# Mutating a minibinder against a bacterial DUF4304 domain-containing protein

Target sequence: MSYAVNTSVPVERSKAEIESLLMRYGAQEFFSGHRSGLAVVGFEMRNRRVQFVVPLPSRESEEFTHTGVRGLRRDTTSAFRAWERACRQRWRALALVIKAKLEAVERGITEFDSEFLAHFVLPNGSTIGQVMKPKMDRLCATGDLPPLLPGE

Starting minibinder: MEVFELTVRGPISNGDYRTFRIRMEIEDDGDNLRVAIYILDDDDEFDDVDDEELAEFFLEQLEWFGLTDLDATVERRDGRRVVFLTRRRQ

In silico complex, binder last:
Amino acid sequence: MSYAVNTSVPVERSKAEIESLLMRYGAQEFFSGHRSGLAVVGFEMRNRRVQFVVPLPSRESEEFTHTGVRGLRRDTTSAFRAWERACRQRWRALALVIKAKLEAVERGITEFDSEFLAHFVLPNGSTIGQVMKPKMDRLCATGDLPPLLPGE
Amino acid sequence: MEVFELTVRGPISNGDYRTFRIRMEIEDDGDNLRVAIYILDDDDEFDDVDDEELAEFFLEQLEWFGLTDLDATVERRDGRRVVFLTRRRQ
Repeated sequence: MSYAVNTSVPVERSKAEIESLLMRYGAQEFFSGHRSGLAVVGFEMRNRRVQFVVPLPSRESEEFTHTGVRGLRRDTTSAFRAWERACRQRWRALALVIKAKLEAVERGITEFDSEFLAHFVLPNGSTIGQVMKPKMDRLCATGDLPPLLPGE
Repeated sequence: MEVFELTVRGPISNGDYRTFRIRMEIEDDGDNLRVAIYILDDDDEFDDVDDEELAEFFLEQLEWFGLTDLDATVERRDGRRVVFLTRRRQ
């Protein structure tokens, strides 16, 4: 993602691109939006529930409250605009990632289950990636895989 | 308390697909689960969706978040509907 390429693209346009892309590829059930500090996109496709959760930049981060070159304090309007631009870039990147994955599956470069595996939603609402992430060091070192969900 | 601002699309009864803009508040203290879903769109855009259909729609949508066994009620506030969902009591 290039900082200069999408600084003018509103978050709502990137959300709309994701929604349009999902419908083009046959997903009729989806959601998009945010919760505290996170962008979320979910959709159902090929009998799988898929969810992307991506961190958004903090409003209070020094990169927005101060200039990068001299470290001068920005006024509140300038700081908000800097933060808003960073959020737009994050949403644009997410849209491009989802598009690339769907195109790769369509072209047969990858398979749907393999390409989206980490993003599949389990019955408790967590993704496979969220459950597996803390287990990866052990799995890679020993081949041991503890149960995915409590009580398994 | 978790707060989501979402655009949600899915089927209502009889297979029609509808899109809602919502604010969703989730409060879980271990014994009690309470969810409030505030519909951000004007209510007149959804005159054809009755309260039961709306409640059922959001009951199904909460399964995405692992939230099941809820009872739902619909109230009206400031000309918009709010869906309140709570853990069923046995």

All structures and effects on binding described here are a prediction model's estimates, not measurements.

## E2D/T7D/E63R

This variant ranks about level with the starting design, which remains the working design. On the binder's first strand, Asp7 keeps its backbone pairing with target Ser32 and gains a salt bridge to Lys15, though near the like-charged Glu12. Asp2 still pairs with target Arg35, while Arg63, on the binder's helix, gives up the salt bridge to target Arg49. Gains and losses may cancel.

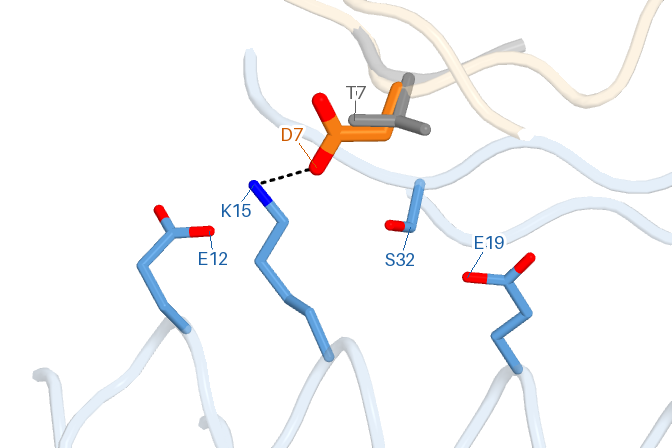
T7D beside target Glu12, Lys15, Glu19 and Ser32, with the old side chain gray, the new one orange and target residues blue. These views use one predicted model apiece and draw its polar contacts as dashes; a bond that most other predictions lack is treated as absent in the text.

## L6F/T7I/R9M

Predicted affinity falls steeply. The replaced residues lie along the first strand, against target Gly33, Ser32 and Phe30 respectively. The model cannot place the variant reliably, so contacts offer no explanation.

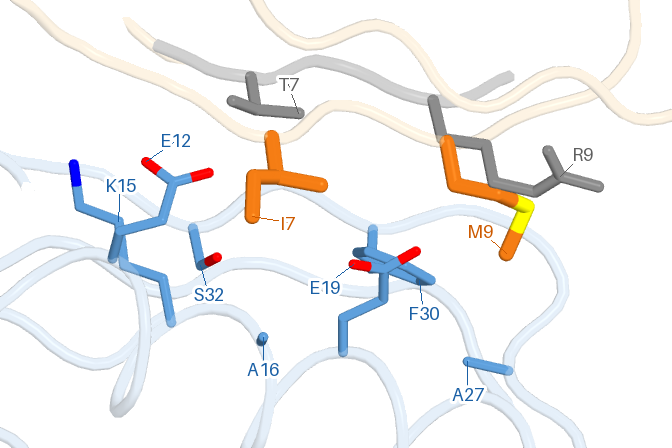
R9M and T7I near target Lys15, Glu19, Phe30 and Ser32.

## Y17T/W64Y

This pair is expected to hurt badly. Trp64, on the binder's helix, covered a target patch including Phe31, Gly42, Phe43 and Val121; the smaller tyrosine only packs against Arg49 and hydrogen-bonds to Glu29. On the second strand, Thr17 loses Tyr17's packing with target Gln28 and Glu29. Either loss could matter.

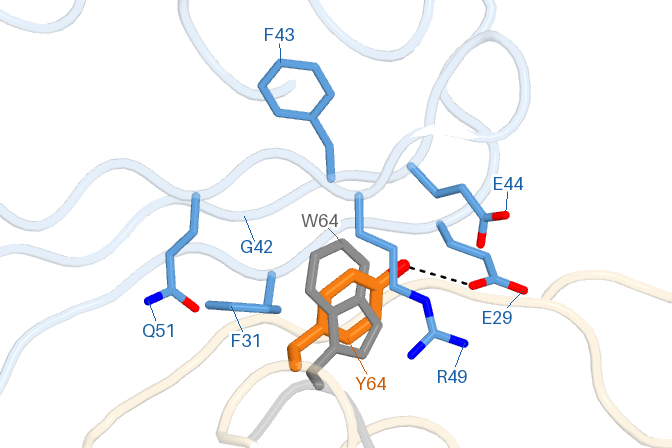
W64Y among target Glu29, Phe31, Phe43 and Arg49.

## V3G/R9A

The variant ranks worse. Ala9 keeps the backbone pairing with target Phe30 but cannot reach Met23 or the Gln28 backbone as arginine did. Binder Val3 made little contact, though glycine there may loosen the strand.

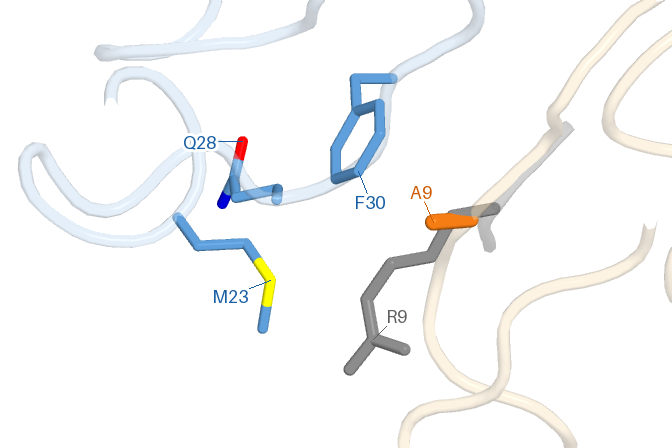
R9A with target Met23, Gln28 and Phe30.

## F4Y/Q61R

The result is expected to be a stronger binder and becomes the working design. Tyr4 lies against target Arg35, as phenylalanine did. On the helix, Gln61 had no consistent partner, whereas Arg61 forms a salt bridge with target Glu29. That charge pair is a plausible source of the gain, although neither mutation is tested alone.

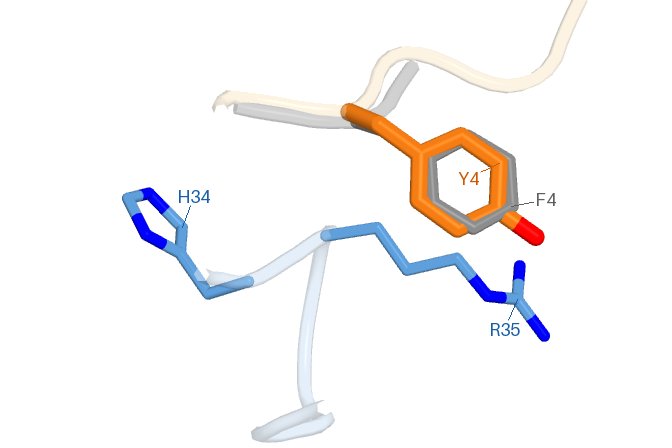
F4Y beside target His34 and Arg35.

## R9Y/Y17P/W64Y

Predicted affinity falls relative to the new working design. Tyr9 spreads over target Met23, Gln28, Glu29 and Phe30, but loses arginine's hydrogen bond to Gln28. Tyr64 keeps only target Phe31 and Arg49 from tryptophan's contacts, and Pro17 scarcely reaches Gln28. The thinner packing may contribute.

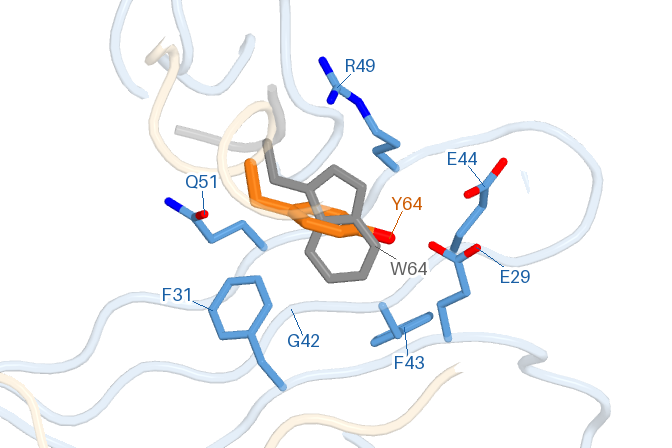
W64Y near target Glu29, Phe31 and Arg49.

## Y4E/P11K/F65A

These mutations are expected to hurt severely. Glu4 gains a salt bridge to target Arg35, but binder Glu2 loses its own. Lys11 gives up proline's packing on target Glu29, and Ala65 removes a ring from target Phe31, plausibly exposing hydrophobic surface. The bridge from binder Glu63 to target Arg49 also goes.

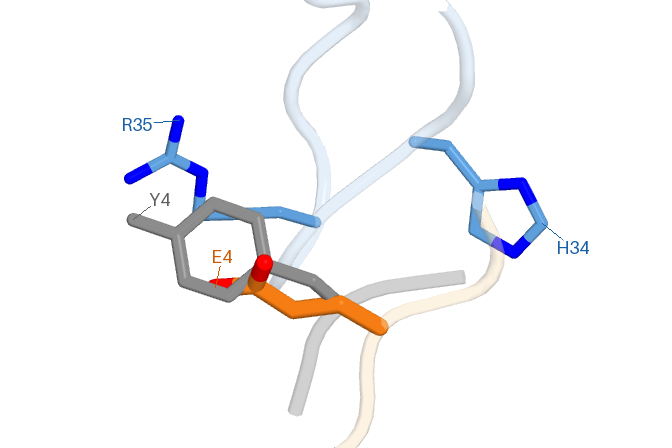
Y4E next to target His34 and Arg35.

## Y17P/E60R/W64Y

The ranking is essentially unchanged, so the working design stays. Tyr64 now hydrogen-bonds to target Glu29 and the Glu44 backbone while packing on Phe31, Phe43 and Arg49. Arg60, on the same helix, pairs with target Glu29 but approaches the positive Arg49. Pro17 again makes little contact.

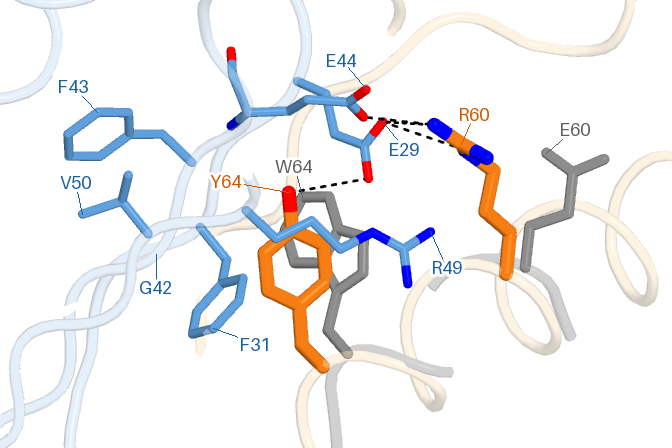
W64Y and E60R with target Glu29, Phe31, Glu44 and Arg49.

## V8M/Y17A

Predicted affinity holds about steady, and neither mutation is kept. Met8 rests on target Phe31 just as valine did. Ala17 gives up the packing on target Gln28, suggesting that this working design depends little on its Tyr17 ring.

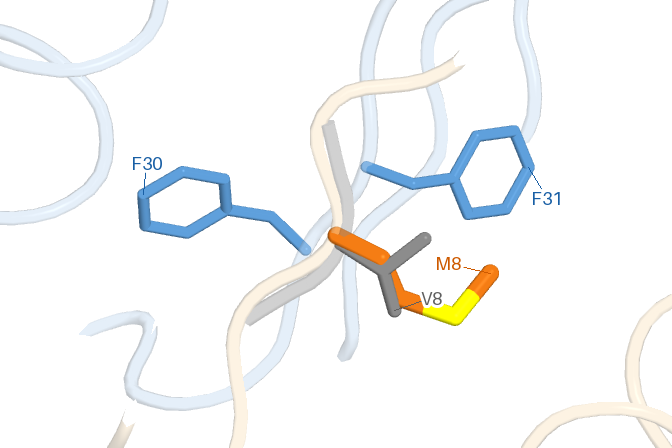
V8M beside target Phe30 and Phe31.

## V3W/P11R/G66Q

This variant ranks about the same and is set aside. Trp3 adds packing on target His34, Arg35 and Ser36, and Gln66, in a binder loop, reaches target Asn124 and Gly125. Arg11 trades proline's packing on target Glu29 for a backbone hydrogen bond. These peripheral additions may be offset by binder Val8 leaving target Phe31 and binder Glu63 losing its bridge to Arg49.

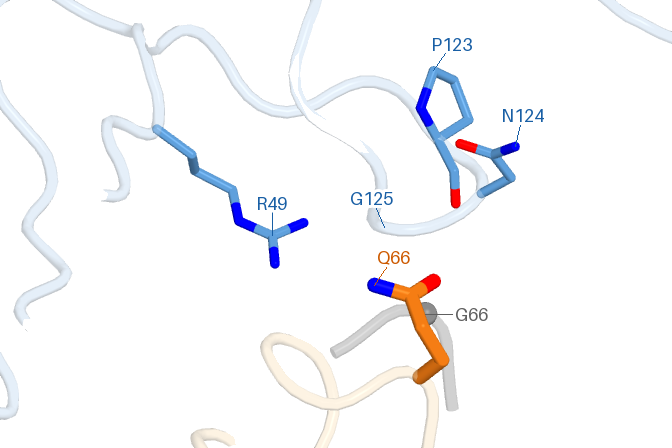
G66Q near target Pro123, Asn124 and Gly125.

## T7D/R9Y/W64Y

Predicted affinity rises, and all three mutations join F4Y/Q61R in the working design. Asp7 adds the salt bridge to target Lys15, and Tyr9 preserves arginine's packing on target Met23 and Phe30. Tyr64 packs on target Phe31, Gly42, Phe43 and Arg49, with hydrogen bonds that tryptophan lacked, to Glu29 and the backbone of Phe43 and Glu44.

Each mutation has appeared in a variant that ranked level or worse, so the benefit seems to depend on the combination. R9Y/W64Y fares better with T7D than with Y17P, but that could reflect gaining aspartate, avoiding proline, or both.

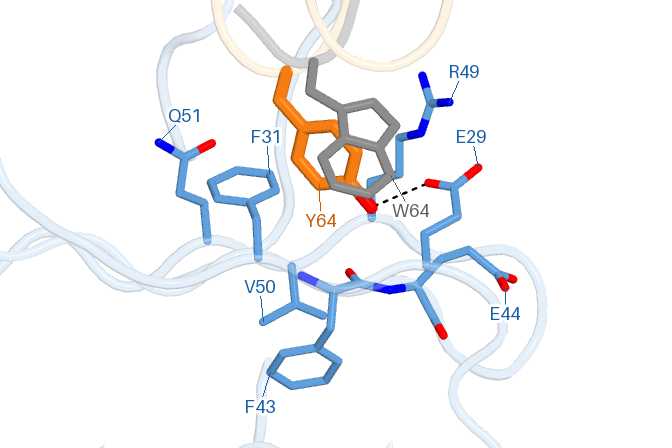
W64Y with target Glu29, Phe31, Phe43, Glu44 and Arg49.

## Y4L/E63D/Y64F

This one is expected to be a weaker binder than the updated working design. Phe64 fills much the same target patch but, without a hydroxyl, loses the hydrogen bonds. Leu4 loses the hydrogen bond to target Arg35 and the packing on Val40. Asp63 retains the bridge to target Arg49, so the missing tyrosines are the likelier cause.

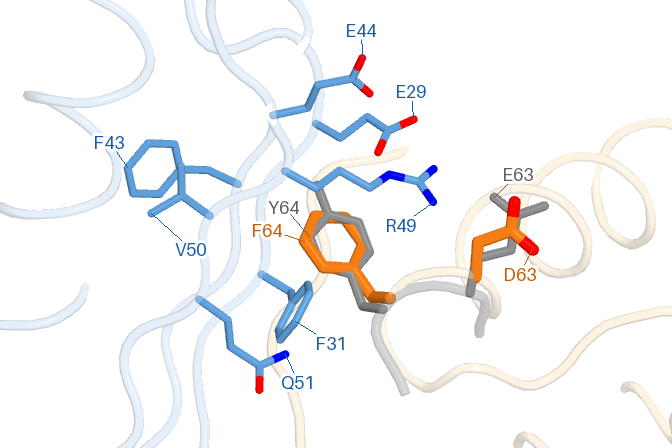
Y64F and E63D near target Glu29, Phe31, Glu44 and Arg49.

## E2W/V3W/D7M

The variant ranks far worse. It removes the acids that paired with target Arg35 and Lys15 and puts bulky rings at the start of the first strand. No dependable bound structure emerges, so the cause remains uncertain.

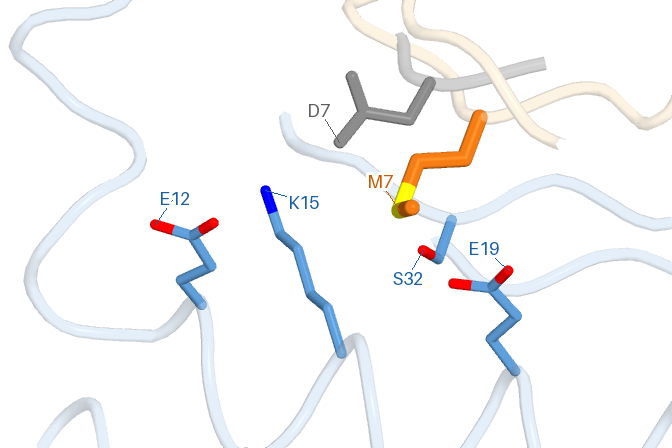
D7M near target Glu12, Lys15, Glu19 and Ser32.

## E2Q/Y9Q

Predicted affinity drops sharply. Neutral Gln2 cannot keep the salt bridge to target Arg35, and Gln9 leaves target Met23 to hydrogen-bond with Glu19. The binder shifts, losing Asp7's bridge to target Lys15 and Leu6's packing on target Phe31. The replaced residues may have steadied the strand from both ends.

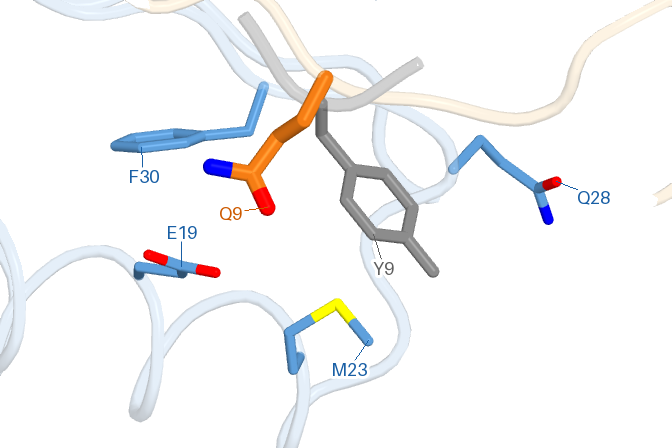
Y9Q with target Glu19, Met23, Gln28 and Phe30.

## L33V/E60A

These mutations are expected to make little difference and are not carried forward. Binder position 33, on the third strand, has no lasting target contact with either side chain. Position 60 hydrogen-bonds to target Arg49 through its backbone, which alanine does equally well.

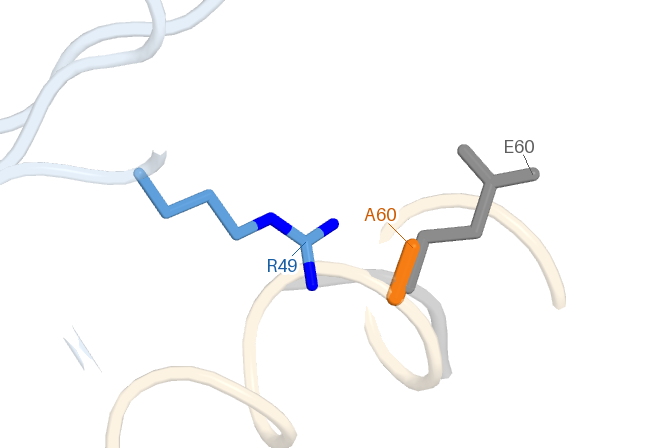
E60A beside target Arg49.

## Y4E/V8F/Y9I

The variant is expected to be a far weaker binder. It strips the rings that met target Arg35 and Val40 at one end of the strand and Met23 and Phe30 at the other, while enlarging the residue facing Phe31. Its placement is too uncertain to assign blame.

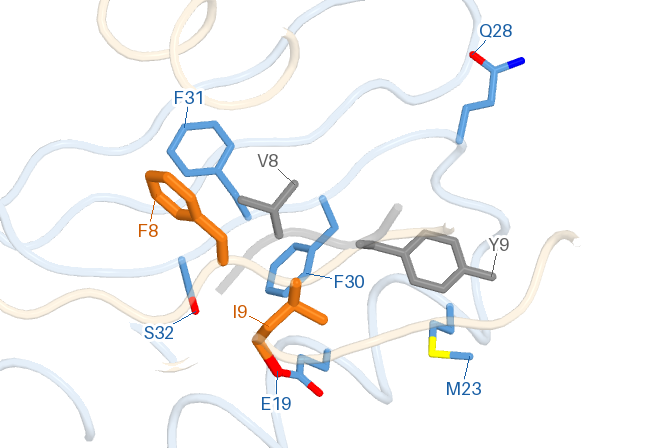
Y9I and V8F near target Met23, Phe30 and Phe31.

## Y4Q/E5H/D7E

Predicted affinity falls a long way. The mutations remove the ring against target Arg35, replace the glutamate lying on His34 and lengthen the acid that paired with Lys15. Again the model finds no convincing binding mode, leaving the loss unexplained.

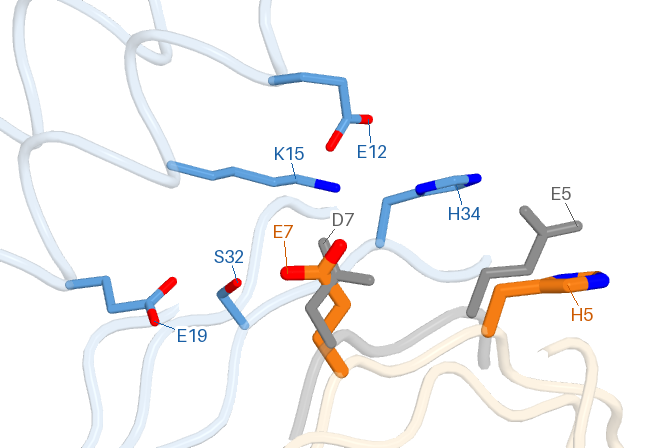
D7E and E5H near target Lys15, Ser32 and His34.

## F4Y/T7D/R9Y/Q61R/W64Y

The best design overall carries these five mutations. It ranks far better than the start, and its interface is predicted with confidence.

Final sequence: MEVYELDVYGPISNGDYRTFRIRMEIEDDGDNLRVAIYILDDDDEFDDVDDEELAEFFLERLEYFGLTDLDATVERRDGRRVVFLTRRRQ

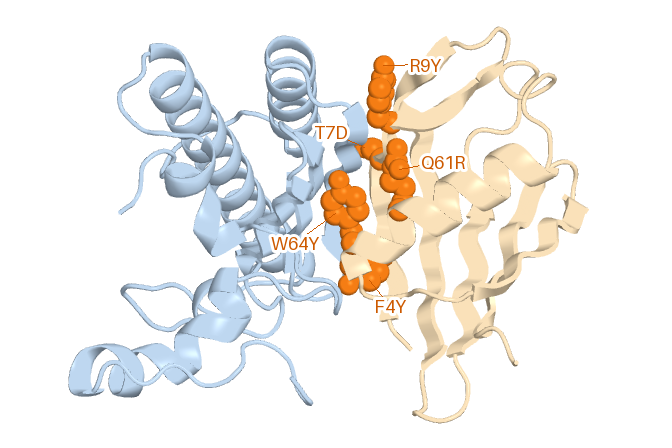
The final complex, with the target pale blue, the binder pale orange and side chains that differ from the start as orange spheres.

## What this target wants from a binder

The predictions favor a strand whose positions 5, 7 and 9 pair through the backbone with target His34, Ser32 and Phe30. Along it, they favor an acid at 2 and tyrosine at 4 for target Arg35, aspartate at 7 for Lys15, and a large side chain at 9, tyrosine or arginine, to reach Met23.

Target Phe31 is best covered by hydrophobic binder residues at 6 and 8 and rings at 64 and 65. Tyrosine at 64 adds hydrogen bonds, though its fit varies with the accompanying mutations. On the same helix, the favored charges are arginine at 61 for target Glu29 and an acid at 63 for Arg49, although the latter can be lost in variants that rank level.

Binder positions 33 and 60 look tolerant, and extra peripheral contacts bring no evident predicted gain. The changes to avoid are shortening position 9, removing the rings at 4 or 65, and losing the acid at 2. Each occurs only alongside other mutations, so these cautions are inferences from the combinations.